# A nanobody against a YCII-related domain-containing protein

The target, a YCII-related domain-containing protein: MTTQASAAPSFHVLQYKYVPDILEKRTPFREAHLSKAGEKAAQGRIVLGGALAEPVDSALFVWKNSTTEEIEEFVKADPYILNGLVTDWSIRPYMVMIGQ

The starting nanobody, numbered sequentially along the chain: QVQLVESGGGLVQPGGSLRLSCAASGSNFSETPWGWYRQAPGKQRELVAHIGIGGTANYADSVKGRFTISRDNAKNTVYLQMNSLKPEDTAVYYCNELIYETSGYRGRLVPNENSWGQGTQVTVSS

Predicted complex (target, then binder):
């Protein structure tokens, strides 16, 4: 039996920290933001994405088989980023134990 | 090189109004968010308002409802309308573009530290 080594999926977490009142402020940009994230989801690159709640102050996107450079390209083109709604973002490798 | 010239400050009574202007040159003005900062004596410079490329404004809690930030891309100018001024608003006011400072695939929205102007003094008499 020949096993193709190294094909295990890789994961990264993209996190955003938002400005106050993000639910109201994102409204003009939300459709474009969700469309861009939806494209990545259709490609299997974003496997889970959303906003943390109580309060709504941050977002988390789980990326699969994507380089940090590719994720940063998404960040740089995000309408939320371009409009100053995100005060901090980070991309970190994510060691997934359950749920794939 | 980005060059920034703030103007419109002055001495005003509590409850009064001022309109600050910031003329920017040497930047891609329309492509970045812009902000107003203030610095009182002995304090750190703090962000009081910022505005995105699409015009969405964000305010510190201490000025929300009293200050309005706006931008005019044709004039490379950002404005701060300050109403209902209080003695605690006394400070030197600075504009700057906001950029993402990146390190290790992290980004933080910060002012461009290489472009600070001289600022404009706002004094609210007590």
């Amino acid at each position: 039996m020949t096993t193709q080594a190294s094909a295990a999926p890789s994961f990264h977490v993209l996190q955003y920290k938002y400005v106050p009142d993000i639910l109201e402020k994102r409204t003009p940009f939300r459709e474009a933001h969700l469309s861009k994230a939806g494209e990545k989801a259709a490609q299997g690159r974003i496997v889970l994405g959303g906003a943390l709640a109580e309060p709504v102050d941050s977002a988390l996107f789980v990326w699969k088989n994507s380089t940090t450079e590719e994720i940063e390209e998404f960040v740089k083109a995000d309408p939320y980023i371009l409009n100053g709604l995100v005060t901090d973002w980070s991309i970190r490798p994510y060691m997934v134990m359950i749920g794939q | 090189q980005v060059q920034l010239v703030e103007s419109g400050g002055g001495l005003v009574q509590p409850g009064g109004s001022l309109r600050l202007s910031c003329a920017a040159s040497g930047s891609n003005f329309s492509e970045t968010p812009w902000g107003w900062y203030r610095q009182a004596p002995g304090k750190q410079r703090e962000l009081v308002a910022h505005i995105g490329i699409g015009g969405t404004a964000n305010y510190a809690d201490s000025v929300k409802g009293r200050f309005t930030i706006s931008r005019d891309n044709a004039k490379n100018t950002v404005y701060l309308q300050m109403n209902s001024l209080k003695p605690e608003d006394t400070a030197v006011y600075y504009c700057n573009e906001l950029i993402y400072e990146t390190s290790g695939y992290r980004g933080r929205l910060v002012p461009n530290e290489n472009s600070w102007g001289q600022g404009t003094q706002v004094t609210v008499s007590s």

All structures and outcomes here came from computational prediction, and none was checked by experiment.

## The strand contact and the helical patch

The first mutant carried p.Leu109Tyr in the binder's CDR3. Leu109 had rested against the target's Thr87, on a strand, and the two shared a backbone hydrogen bond. The predicted effect on binding, judged against the starting design, was a large reduction. The mutant could not be placed reliably on the target, so its contacts were unknown. A bulky, rigid ring may have been hard to accommodate where the backbones met. The starting sequence remained the working design.

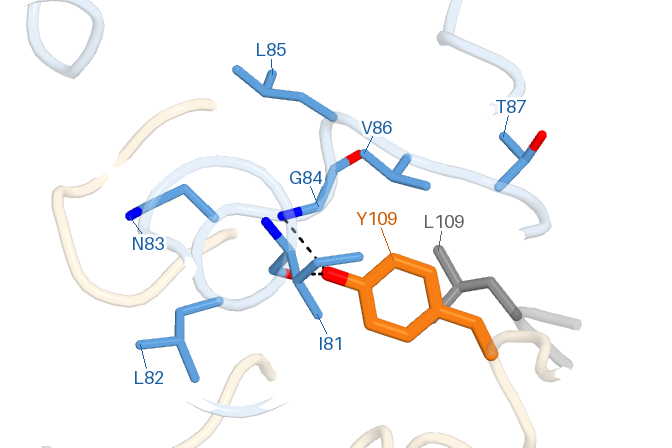
The p.Leu109Tyr edit near the target's Gly84, Val86 and Thr87, with the old side chain in gray, the new one in orange and target residues in blue. Throughout, dashed lines are the polar contacts of just the one model drawn; the description keeps to bonds found in a majority of the models.

The second mutant combined p.Pro33Ile in CDR1 with p.Thr56Val in CDR2. Pro33 had only grazed the target's Leu82 and Gly84, while Thr56 lay against its Lys25, Phe29 and Leu85. After these edits, the binder was predicted to hold the target more tightly than the working design did. Ile33 settled against Leu82 and Gly84, and Val56 kept Lys25 and Phe29 but let go of Leu85. The binder's His50 also met Gly84, and its Tyr100 gained a hydrogen bond to the backbone of the target's Ile81. Branched hydrocarbon side chains plausibly suited these largely nonpolar surfaces, although neither edit was tested alone. Both were carried forward.

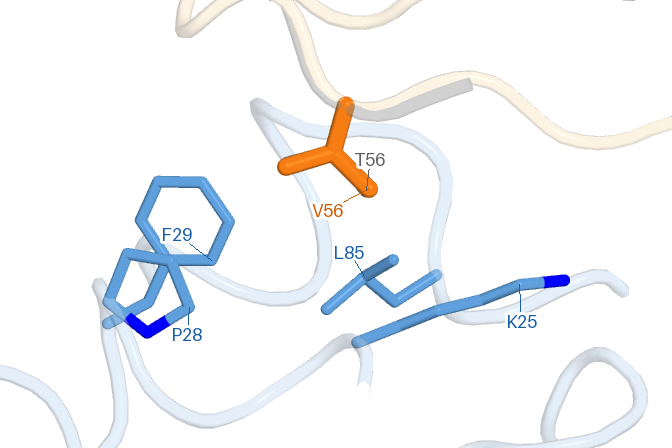
The p.Thr56Val edit beside the target's Lys25, Pro28, Phe29 and Leu85.

In CDR3, p.Tyr105Met was paired with p.Arg106Met. Tyr105 had touched the target's Thr68 and Ile91 and bonded to Ile91 backbone to backbone. Arg106 had leaned on the target's Ser90 and formed a salt bridge with its Asp88. The pair was neutral for predicted binding and was not kept. The methionines preserved these contacts except for the salt bridge, suggesting that neither the ring nor the positive charge was essential.

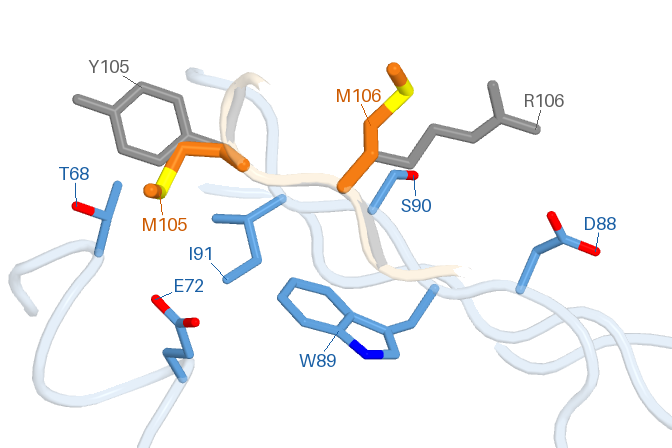
The p.Tyr105Met and p.Arg106Met edits with the target's Thr68, Asp88, Ser90 and Ile91.

The p.Gly52Ser edit added a side chain to a CDR2 residue that had made only glancing contact with the target's Leu82 and Asn83. This mutant was classed as reducing predicted affinity and was set aside. Ser52 touched Asn83 and hydrogen-bonded to it, but the binder's Ile33 lost Leu82 and Gly84, and its His50 lost a hydrogen bond to the Gly84 backbone. Even a small side chain apparently displaced its neighbors, costing more than the new bond returned.

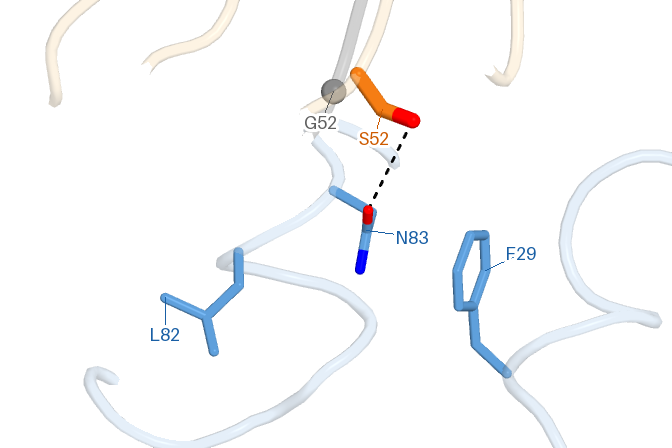
The p.Gly52Ser edit near the target's Phe29, Leu82 and Asn83.

Another mutant joined p.Gly54Ala in CDR2 to p.Leu109Tyr. The Gly54 backbone had hydrogen-bonded to the target's Asn83, and Leu109 had made its side-chain and backbone contacts with Thr87. The modelled effect on binding, relative to the working design, was a large reduction. Ala54 kept its bond and reached the target's Phe29. Tyr109 left Thr87 and bonded instead to the backbone of the target's Ile81, while the binder's Ile33 and His50 lost their packing around Leu82 and Gly84. Tyrosine was the likelier cause, given its earlier result alone. Neither edit was retained.

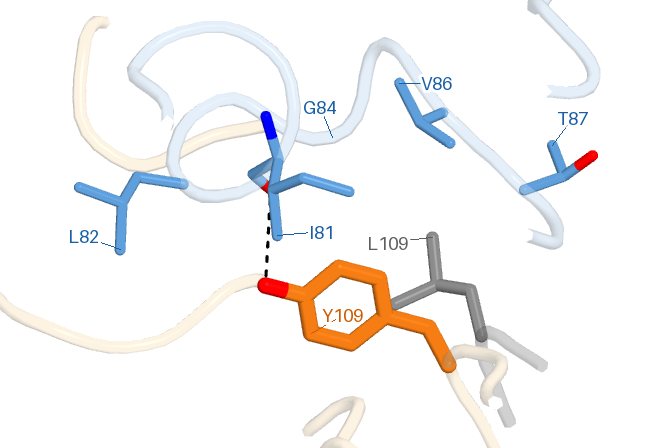
The p.Leu109Tyr edit among the target's Ile81, Leu82, Gly84, Val86 and Thr87.

## CDR3 along the target's strand

The binder's Gly107 had paired with the target's Trp89 through a backbone hydrogen bond. After p.Gly107Gln, the binder was expected to hold on about as tightly as the working design. Gln107 preserved the bond and laid its side chain against Trp89. Elsewhere, gains were accompanied by losses: the target's Lys25, for example, bonded to the binder's Ala57 backbone instead of Asn58. There was evidently room for a side chain at 107, but no clear benefit, and glycine stayed.

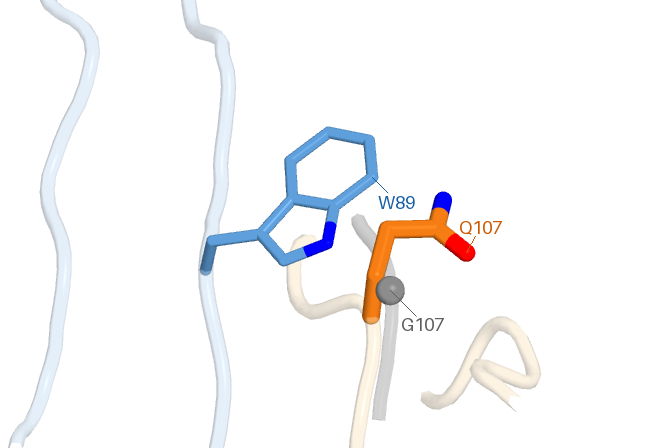
The p.Gly107Gln edit beside the target's Trp89.

The p.Val110Gly edit removed a CDR3 side chain that had no lasting contact with the target. The change helped predicted binding and entered the working design. Gly110 made no steady contact either, but the binder's Arg108 gained a salt bridge with the target's Asp88, and Leu109 reached the target's Gly84. The benefit was probably indirect, with glycine's flexible backbone letting its neighbors sit closer.

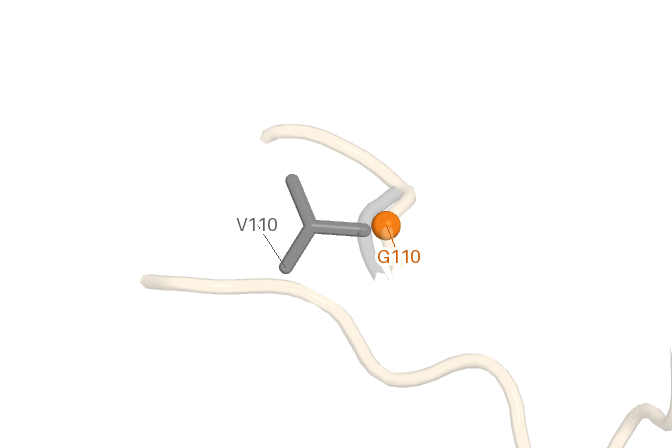
The p.Val110Gly edit, with no target residue near enough to be drawn.

Positive charges were then introduced by p.Tyr105Arg and p.Leu109Lys. Tyr105 had touched the target's Thr68 and paired with the Ile91 backbone, while Leu109 lay against Gly84 and Thr87 and paired with the Thr87 backbone. The mutant was classed as strongly reducing predicted affinity and was discarded. Both new residues kept those contacts, and Arg105 added a hydrogen bond to Thr68 and Lys109 one to the Gly84 backbone. However, the binder's Val56, Asn58 and Tyr100 lost links to the target's Lys25, Val19 and Ile81, respectively. Partly burying a charge at 109 may have been costly, but the two edits were never separated.

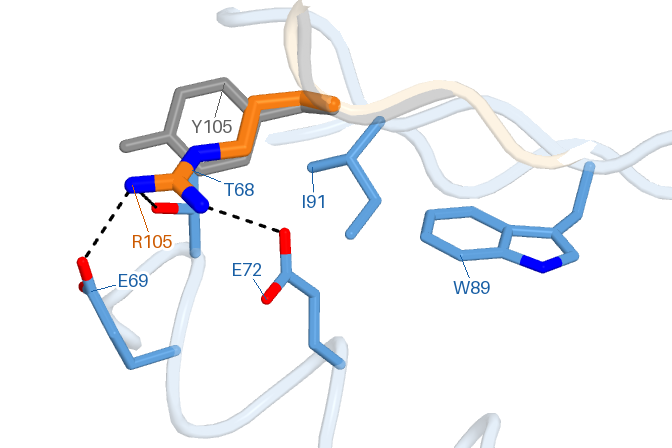
The p.Tyr105Arg edit near the target's Thr68, Glu69, Glu72 and Ile91.

## Around the target's Ile81, Leu82 and Thr68

The p.Ile53Glu edit replaced a CDR2 residue that had rested on the target's Leu82 and used its backbone to bond with both Leu82 and Asn83. Its computed effect on binding, judged against the working design, was neutral, and it was not adopted. Glu53 retained only the Asn83 bond, while the binder's Ile33 gained contact with Asn83. Either that compensated, or the Leu82 contacts at this position had contributed little.

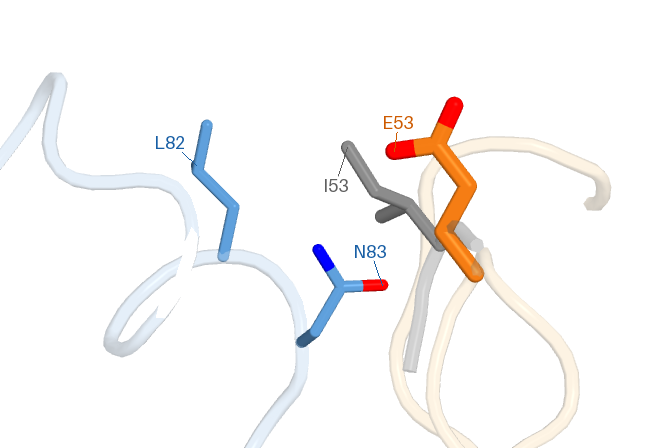
The p.Ile53Glu edit beside the target's Leu82 and Asn83.

One mutant brought together p.Ile53Leu, p.Tyr100Arg and p.Gly107Leu. Ile53 had engaged the target's Leu82 and Asn83, and Gly107 the Trp89 backbone. Tyr100, in CDR3, had nestled against the target's Ile81, Val86 and Trp89, hydrogen-bonding to the backbones of the first two. After these edits, the binder was predicted to hold on far more loosely than the working design, and all three were dropped. No dependable bound arrangement emerged. Since positions 53 and 107 had tolerated other residues, the main suspect was the charged arginine replacing a ring in nonpolar surroundings, though no mutant isolated it.

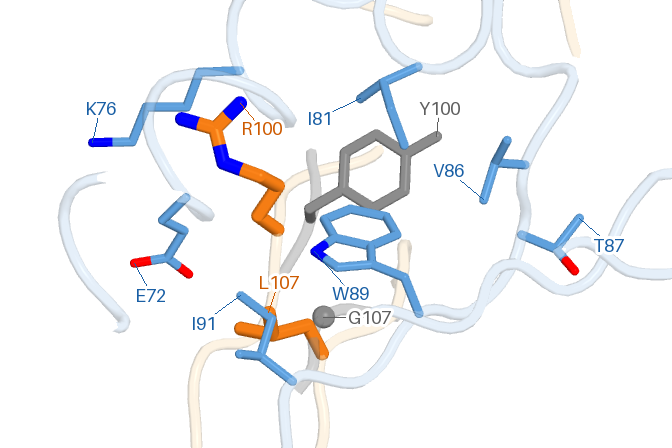
The p.Tyr100Arg and p.Gly107Leu edits with the target's Ile81, Val86, Thr87 and Trp89.

The p.Tyr105Thr edit shortened the binder side chain that touched the target's Thr68, at the position paired with the Ile91 backbone. The change was neutral for modelled binding, and tyrosine was retained. Thr105 kept both interactions, touched Ile91 and added a further hydrogen bond to its backbone. As with methionine, the result suggested that this position did not need a large aromatic ring.

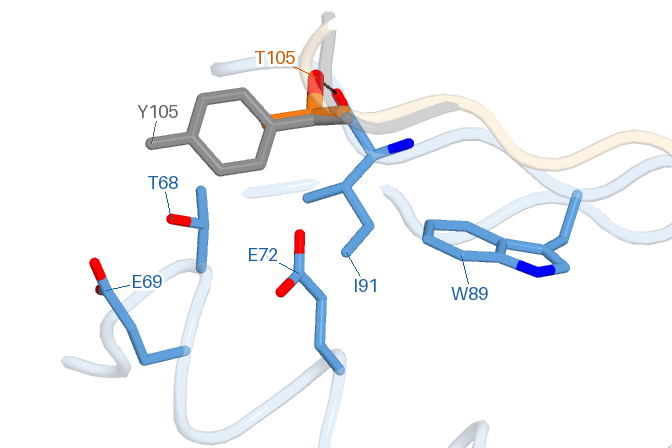
The p.Tyr105Thr edit near the target's Thr68, Glu72, Trp89 and Ile91.

## The Lys25 patch and the flanks of the strand

The p.Ala57Gly edit trimmed a CDR2 residue that had just brushed the target's Lys25. The mutant was classed as enhancing predicted affinity and became the working design. The Gly57 backbone hydrogen-bonded to Lys25, while the binder's Asn58 gave up its bond and packing with that lysine. A similar exchange had accompanied p.Gly107Gln without benefit, so the contacts alone did not explain the gain. Glycine may have let the backbone take up this arrangement with less strain.

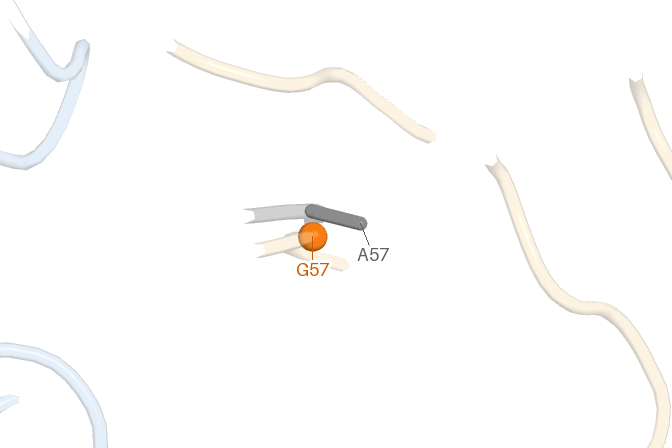
The p.Ala57Gly edit, with no target residue within drawing range.

In CDR3, p.Gly104Asn altered a residue that had no persistent partner on the target. The predicted effect on binding, compared with the working design, was neutral. Asn104 found no steady partner either and presumably faced solvent. The edit was not kept.

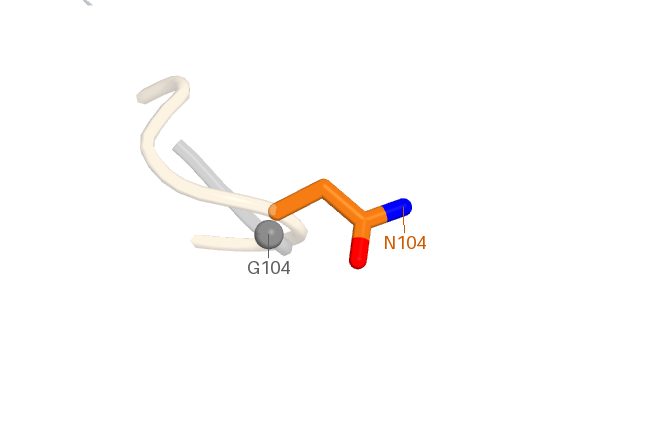
The p.Gly104Asn edit, shown without target residues because none lay close enough.

The binder's Thr102, also in CDR3, had lain against the target's Trp89. After p.Thr102Val, the modelled grip on the target was about as tight as before, and the working design was left unchanged. Val102 made the same contact. The two side chains are similar in shape, so the threonine hydroxyl had probably mattered little.

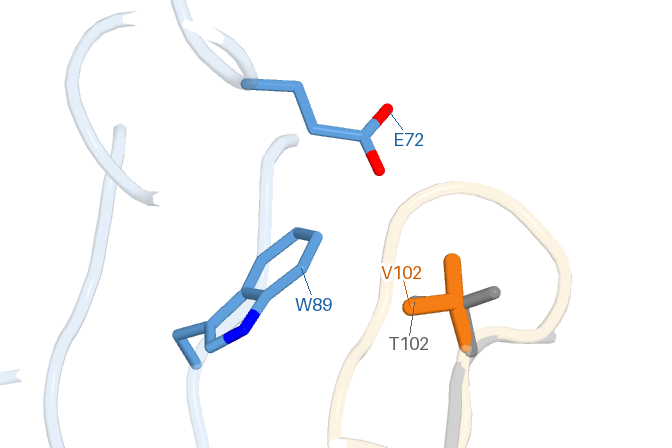
The p.Thr102Val edit near the target's Glu72 and Trp89.

The p.Thr102Val edit then appeared alongside p.Asn58Ile and p.Tyr105His. Asn58, in CDR2, had by then only faint contacts with the target's Val19, Lys25 and Asn83 to Leu85. Thr102 touched Trp89, and Tyr105 touched Thr68 and Ile91 while pairing with the Ile91 backbone. Together the changes helped predicted binding, and all three were carried forward. Ile58 fitted against Val19, Lys25 and Leu85, and Val102 stayed on Trp89. His105 kept Thr68 and the backbone pairing and hydrogen-bonded to the target's Glu72, although the binder's Tyr100 lost its bond to Ile81. Because Val102 had been neutral alone, the gain probably came from the nonpolar packing of Ile58, the new bond of His105, or both.

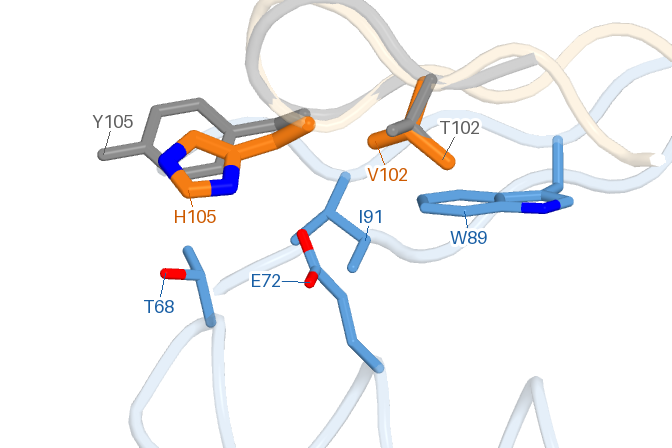
The p.Tyr105His and p.Thr102Val edits with the target's Thr68, Glu72, Trp89 and Ile91.

A further mutant carried p.Gly54Asn, p.Gly107His and p.Arg108Pro. The two glycines had made backbone bonds to the target's Asn83 and Trp89, respectively, and Arg108 now only skimmed its Thr87 and Asp88. The mutant was classed as neutral for predicted affinity and was not adopted. Asn54 added contact with Phe29 and a side-chain bond to Asn83, His107 engaged Asp88 and Trp89, and Pro108 touched Asp88. Meanwhile, the binder's Val102 lost Trp89, and its His105 lost Thr68 and Glu72 while reaching the target's Arg92. Gains and losses seemed to cancel.

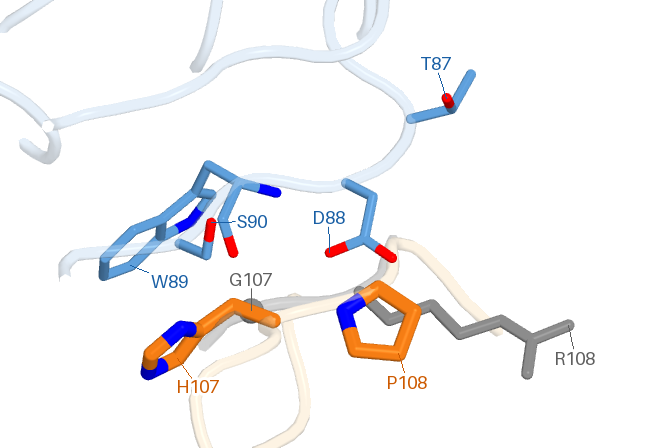
The p.Gly107His and p.Arg108Pro edits along the target's Thr87, Asp88, Trp89 and Ser90.

## What the target favored

The best design carried p.Pro33Ile, p.Thr56Val, p.Ala57Gly, p.Asn58Ile, p.Thr102Val, p.Tyr105His and p.Val110Gly. It was predicted to bind far better than the starting nanobody, with a confidently modelled interface.

Its sequence: QVQLVESGGGLVQPGGSLRLSCAASGSNFSETIWGWYRQAPGKQRELVAHIGIGGVGIYADSVKGRFTISRDNAKNTVYLQMNSLKPEDTAVYYCNELIYEVSGHRGRLGPNENSWGQGTQVTVSS

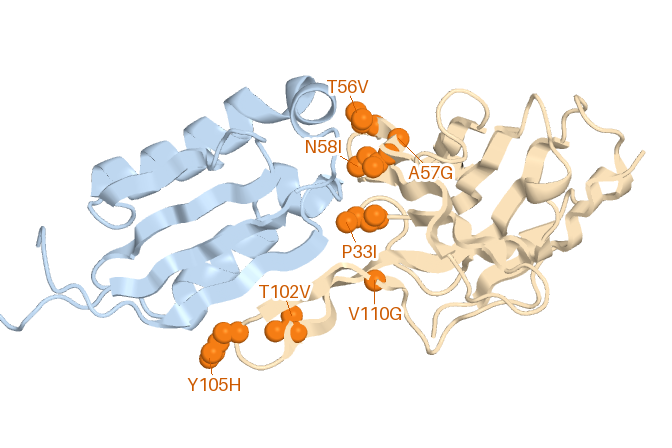
The whole final complex, with the target in pale blue, the binder in pale orange and the side chains that differ from the start as orange spheres.

The predictions favored a CDR3 paired backbone to backbone with the target's strand, joining binder positions 105, 107 and 109 to Ile91, Trp89 and Thr87. Position 105 accepted methionine, threonine or histidine, the last bonding to the target's Glu72, and 107 accepted glycine, glutamine or histidine. Leucine was the preferred residue among those tried at 109, and Tyr100 supplied an aromatic ring against the target's Ile81, Val86 and Trp89.

Across CDR1 and CDR2, the favored combination used branched nonpolar side chains: Ile33 against the target's Leu82, Val56 against Phe29, and Ile58 against Val19, Lys25 and Leu85. Hydrogen bonds from the binder's His50 to Gly84 and from its 53 and 54 backbones to Asn83 persisted, as did a salt bridge between framework Lys64 and the target's Asp21. Glycine was favored at binder positions 52, 57 and 110, probably for room or flexibility.

The predictions argued against tyrosine at 109 and serine at 52, and less directly against positive charges at 100 or at 105 and 109 together. Extra hydrogen bonds brought no predicted advantage where they came at the expense of the fit elsewhere.